Biochemist: A phenylalanine on a strand offers an aromatic landing place on our target, bacterial translation initiation factor IF-3. The target sequence is: MPPRRRRSRYAPPEKERYRVNNRIRIKEVFLIGPEGRQVGVVPTAEALRMAQEAGLDLVEVAPQSRPPVCKILDYGRFKYEQKKKQSRSKSASSILKELRVRPKIDDHDLEIKIRKAREFLEAGHKVQITCLFRGREMVYQNLGRDVLMKVVEALADLARVERPPRMEGRRMNILLGRKSG

The starting 68-residue minibinder is: GPEEEAEARATLRELLEEIGMPPEDAEKLPPSYVAAIMPLKELREMSDHPEEMRQGIKAFIEWALEQQ

Backbone model:
Amino acid sequence: MPPRRRRSRYAPPEKERYRVNNRIRIKEVFLIGPEGRQVGVVPTAEALRMAQEAGLDLVEVAPQSRPPVCKILDYGRFKYEQKKKQSRSKSASSILKELRVRPKIDDHDLEIKIRKAREFLEAGHKVQITCLFRGREMVYQNLGRDVLMKVVEALADLARVERPPRMEGRRMNILLGRKSG
Amino acid sequence: GPEEEAEARATLRELLEEIGMPPEDAEKLPPSYVAAIMPLKELREMSDHPEEMRQGIKAFIEWALEQQ
Repeated sequence: MPPRRRRSRYAPPEKERYRVNNRIRIKEVFLIGPEGRQVGVVPTAEALRMAQEAGLDLVEVAPQSRPPVCKILDYGRFKYEQKKKQSRSKSASSILKELRVRPKIDDHDLEIKIRKAREFLEAGHKVQITCLFRGREMVYQNLGRDVLMKVVEALADLARVERPPRMEGRRMNILLGRKSG
Repeated sequence: GPEEEAEARATLRELLEEIGMPPEDAEKLPPSYVAAIMPLKELREMSDHPEEMRQGIKAFIEWALEQQ
């Protein structure tokens, strides 16, 4: 009575992250060629033909872009390299850590917060620093901004500002991430 | 989401500096163009030929800015 599960060729892969070759059904793509030669925006049929002539695959590497970005590459090798990367990054998901400060935080307590932010960034996490204003402290928004900029300056060797200071209600938030490269 | 877009735009500012263009030009691109930045950066990181990927990324950014 229970249906037999097919591991057959009729079942699509459970998690195919990329559209490849004839699965790419959009009319136009921004094409990147196999050896770094850029082609630019071309009809998808032309991109497919170029991949076939190169003996490679057309892969939709940036599907949410408009137009989508495709690259001509060896898909088998590409999948292998992606699996290798995923195996190594057991905790690769960036976690958002929050640290809270007051506009009148003293230097000692601020240094403790900076040290903790550095630890989070070194571990590969993003850090939101939140300056919380209570009651009449709302008149001291410049002090809060100064505190956040001190944190940015102290972490400049490894961090970048991903979102600049913004007031959201009674909070001024800044988002920090690890520098590339 | 908003965090992913922020990360992509920060990365785009760094890429603009790398290719000798004003980093503030990152704000000229709509989210639909910015959506390519992180996938392309990841592809460059996996590539055996990172300089060729750098040129591909540069070409995409230049083309995208030209559309604005």

Structural biologist: Every structure and binding effect here is computed, not measured. The binder's third and fourth helices cover that phenylalanine, target F30, and reach a target helix carrying F78.

Biochemist: What affinity change is expected from E14→K, D48→K and A59→L in the binder?

Structural biologist: A large predicted decrease, with no reliable placement. D48 pairs with target R77, so lysine plausibly turns attraction into repulsion. E14 has no lasting contact and A59 only grazes target F30, but no substitution is tested alone.

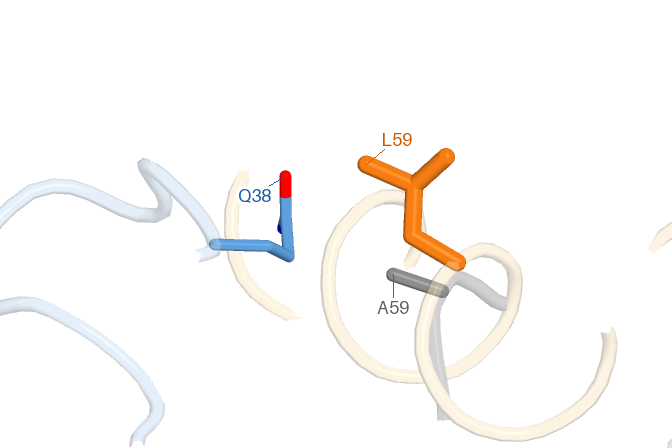
A59→L overlaid on the earlier pose near target Q38, with the old side chain gray, the new orange and target residues blue. In every panel, a dashed line is a polar contact in that particular model; only those that persist from model to model count as bonds in the text.

Biochemist: Do E7→K, E14→K and Q55→N make the binder stickier?

Structural biologist: No, it is predicted to be far less sticky, and its position is uncertain. None of the original residues touches the target steadily, so contacts don't explain this.

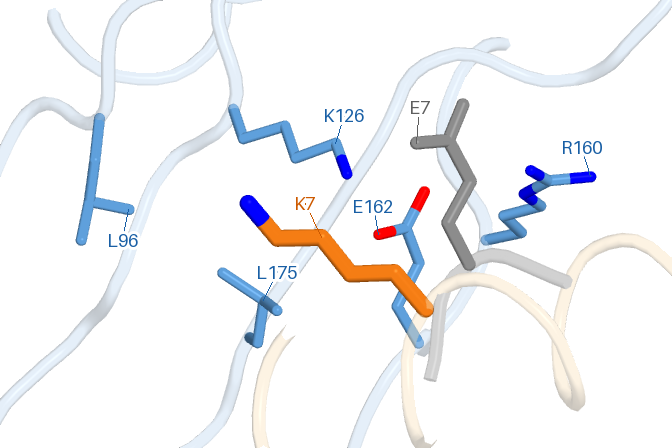
E7→K overlaid on the earlier pose near target K126, R160 and E162.

Biochemist: With A10→Y and L43→E, would binding get stronger?

Structural biologist: No, modelled binding weakens sharply, without a dependable pose. A10 lies outside the interface, but L43 nestles against target V61 and F78. Burying a carboxylate there is probably costly.

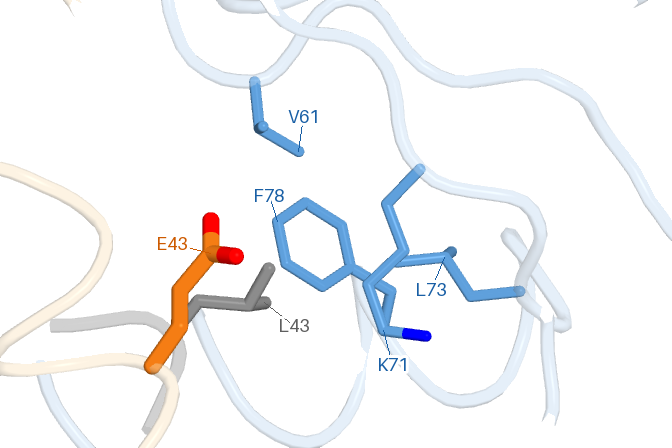
L43→E overlaid on the earlier pose near target V61 and F78.

Biochemist: Would S32→G, P39→A and W63→Y bind better or worse than the starting design?

Structural biologist: Better, by prediction, and all three carry forward. Y63 keeps tryptophan's contacts with target F30, V41 and P67. The smaller G32 and A39 only brush the target, where S32 met its R66 and P39 its A62. Trimming them may let the binder settle: it shifts, and its M46 reaches target K85.

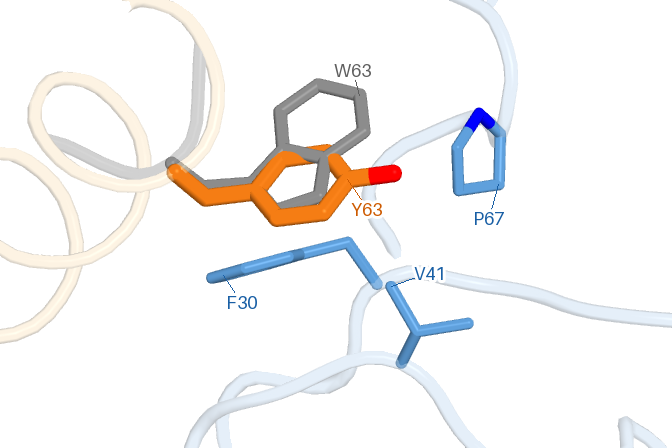
W63→Y beside target F30, V41 and P67.

Biochemist: Are E14→F and Y33→L tolerated without loss of affinity?

Structural biologist: No, predicted affinity drops and the binder shifts. In the best design so far, E14 forms a salt bridge with target K113, whereas phenylalanine just skims target R163. L33 still meets target S65 but loses tyrosine's hydrogen bond to the target's R66 backbone. Either loss could matter.

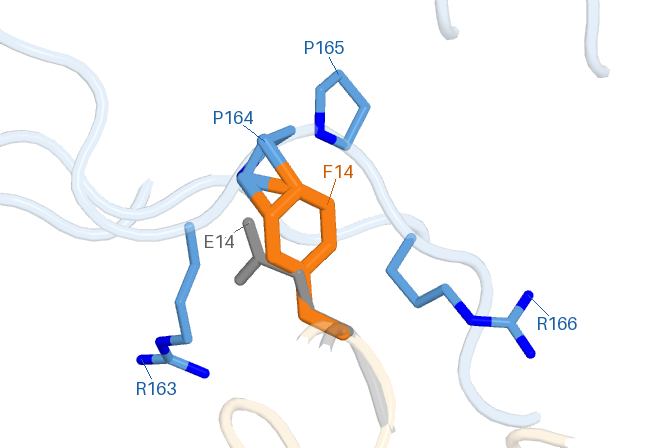
E14→F near target R163, P164 and P165.

Biochemist: Predict how E14→Q, E18→D and F60→A affect complex formation.

Structural biologist: It is predicted to be disfavoured, with a shifted pose. The salt bridges from E14 to target K113 and E18 to target R100 disappear. F60 spans target F30, S65 and V69, while alanine reaches only F30, probably leaving that surface underfilled.

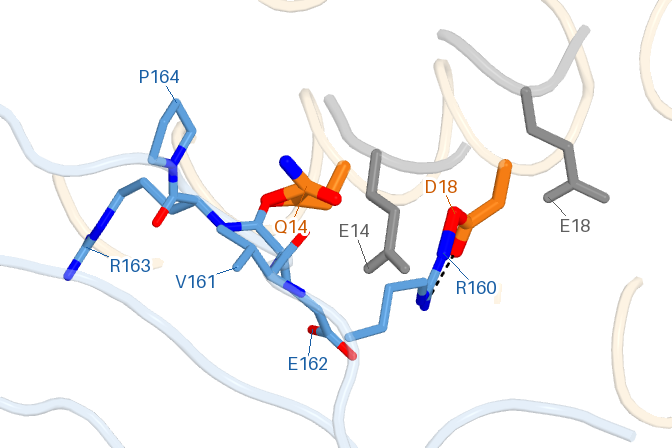
E14→Q and E18→D near target R160, E162 and R163.

Biochemist: How should affinity change with E17→I and M46→N?

Structural biologist: An increase is predicted, making this candidate the best design so far. I17 has no steady contact, giving up a salt bridge with target R102 but also possible repulsion from target E137. Like methionine, N46 meets target K85 and Q82, now hydrogen-bonding to the latter. Binder D48 switches its salt bridge from target R77 to K84. Which substitution helps is unresolved.

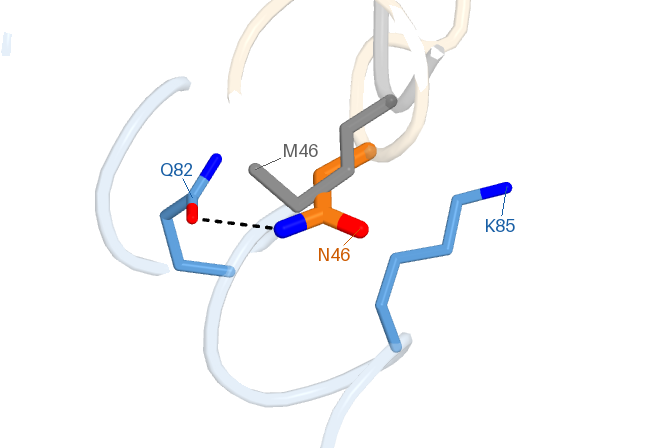
M46→N beside target Q82 and K85.

Biochemist: Is the binder stickier with L43→P and F60→L?

Structural biologist: No, much less sticky in the prediction, with no trustworthy placement. Proline probably distorts the helix facing target V61 and F78, and leucine lacks F60's flat ring against target F30, S65 and V69.

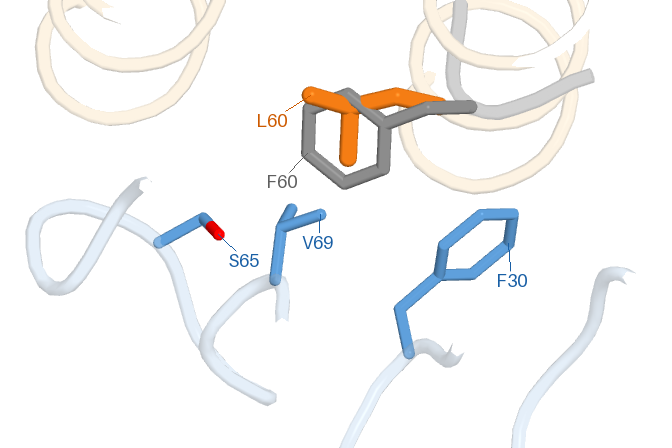
F60→L overlaid on the earlier pose near target F30, S65 and V69.

Biochemist: If it carried Y33→E, H49→G and Y63→W, would binding strengthen?

Structural biologist: No, it is expected to weaken greatly, in a different pose. E33 trades target S65 and R66 for a salt bridge with K71, and G49 loses a faint contact with target R77. W63 leaves the target's F30 patch for its Y18, V61, K71 and F78. Since tryptophan suited the original patch earlier, I suspect the other substitutions.

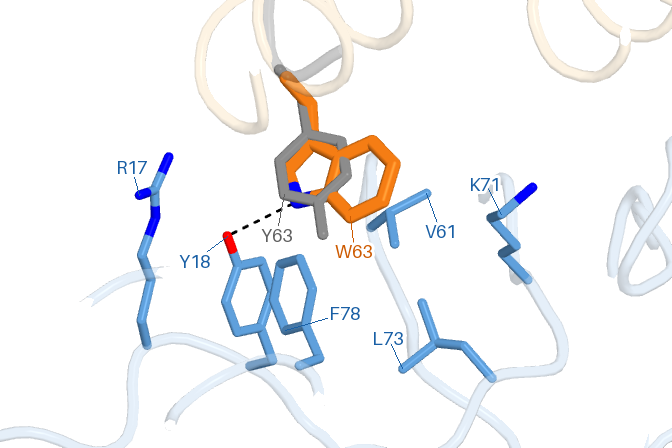
Y63→W among target Y18, V61, K71 and F78.

Biochemist: Would L43→M with F60→M bind better or worse than the best design so far?

Structural biologist: Far worse, as computed, and no pose is convincing. Both remain hydrophobic, which suggests shape matters too: flexible methionine may poorly replace branched leucine against target V61 and F78, or a ring against target F30 and V69.

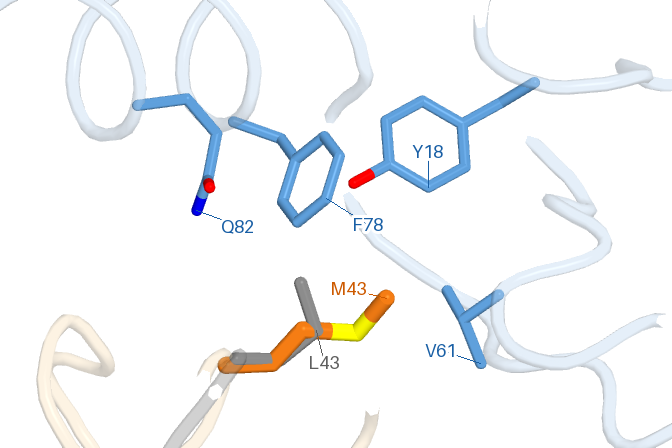
L43→M overlaid on the earlier pose near target V61 and F78.

Biochemist: Can affinity survive Y33→H, L40→A and Y63→K?

Structural biologist: No, the predicted loss is large and the placement unreliable. Histidine may miss Y33's hydrogen bond to target R66, alanine shortens L40's reach toward target A62 and V69, and lysine brings charge to the nonpolar patch of target F30, V41 and P67.

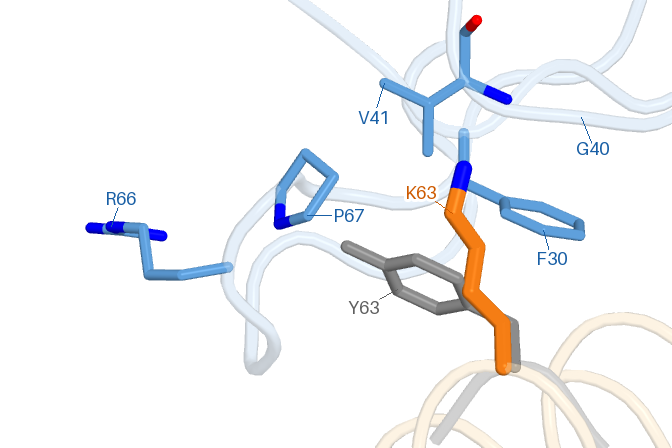
Y63→K overlaid on the earlier pose near target F30, V41 and P67.

Biochemist: What would Y33→F and F60→G do to complex formation?

Structural biologist: It is predicted to be strongly disfavoured, with no clear binding position. F33 lacks the hydroxyl that probably bonds to the target's R66 backbone. Glycine removes the ring covering target F30 and V69, and may loosen its helix.

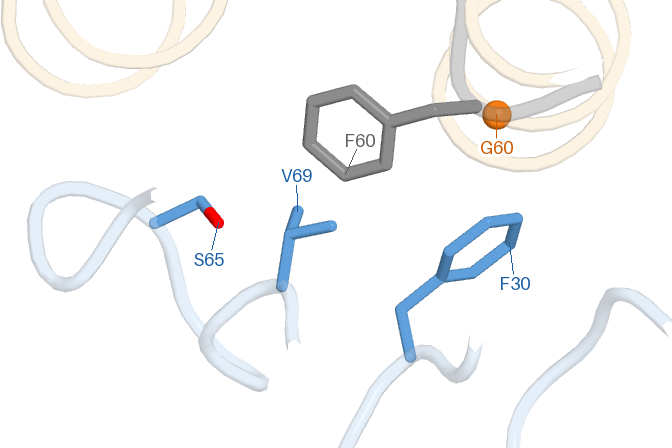
F60→G overlaid on the earlier pose near target F30, S65 and V69.

Biochemist: What is the expected affinity change for N46→M and G56→A?

Structural biologist: A predicted increase, and both are kept. M46 lies along target E81 and Q82, replacing asparagine's hydrogen bond and K85 contact. Alanine turns glycine's faint touch on target I32 into a snug contact and may steady the helix. Binder L40 also reaches I32, and D48 regains target R77. The credit can't be divided.

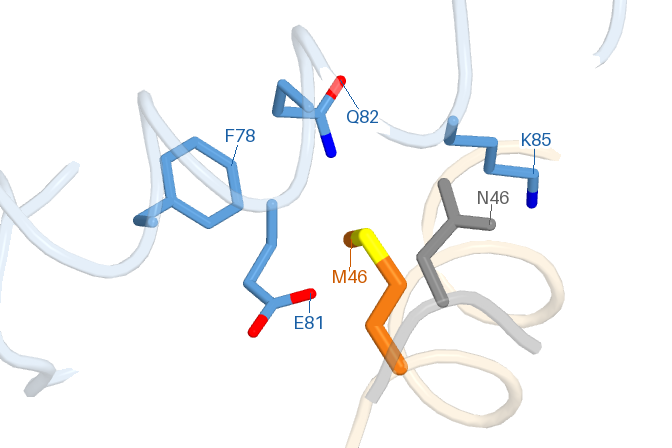
N46→M near target F78, E81, Q82 and K85.

Biochemist: Do A35→E, M53→D and A56→G make it stickier?

Structural biologist: No, predicted stickiness falls steeply and the binder shifts. Position 35 still meets target Q64. Aspartate turns M53's contact with target K71 into a salt bridge but loses target I32, which G56 only grazes. The new charge pair apparently cannot make up for uncovering that isoleucine.

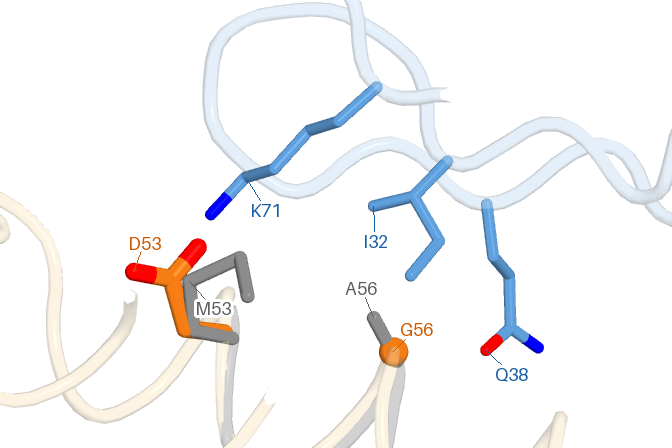
M53→D and A56→G near target I32, Q38 and K71.

Biochemist: Would Y33→T and L43→K strengthen binding?

Structural biologist: No, modelled binding is far weaker, without a credible pose. Threonine is probably too short for Y33's bond to target R66, and lysine puts charge where L43 meets target V61 and F78.

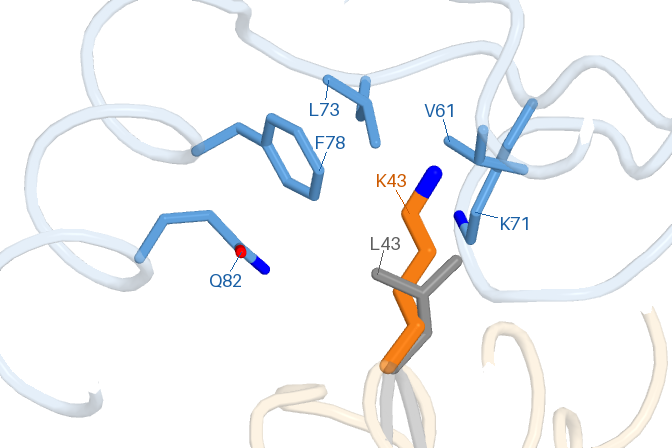
L43→K overlaid on the earlier pose near target V61, K71 and F78.

Biochemist: Which design is best overall?

Structural biologist: The candidate combining E17→I, S32→G, P39→A, G56→A and W63→Y, with M46 restored. It is predicted to bind far better than the start, through a confidently modelled interface: GPEEEAEARATLRELLIEIGMPPEDAEKLPPGYVAAIMALKELREMSDHPEEMRQAIKAFIEYALEQQ

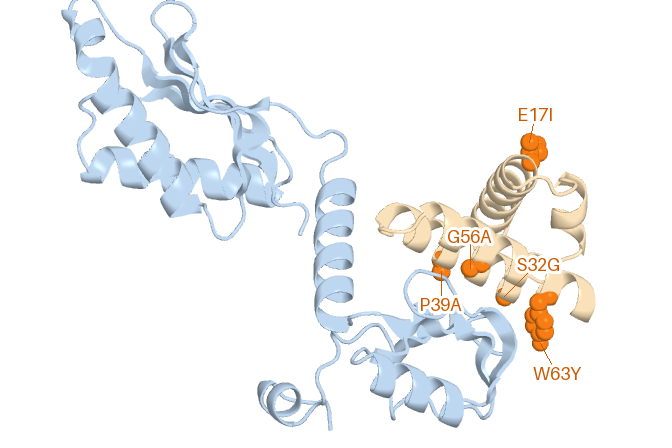
The final complex, with the target pale blue, the binder pale orange and side chains differing from the start as orange spheres.

Biochemist: So what does this target want from a binder?

Structural biologist: The predictions favor a well-fitted hydrophobic core: aromatic F60 and Y63 over target F30, branched L43 against target V61 and F78, and nonpolar L40, M53 and A56 around target I32. At the rim, they favor Y33 bonding to the target's R66 backbone, small residues at binder positions 32 and 39, and acidic E45, D48 and E52 facing target K85, R77 and R37. Binder position 46 accommodates methionine or asparagine.

They argue against charges in the core, proline or methionine at binder position 43, a smaller or more flexible residue at 60, and replacing Y33 or E14. Because substitutions always come in groups, each preference remains an inference.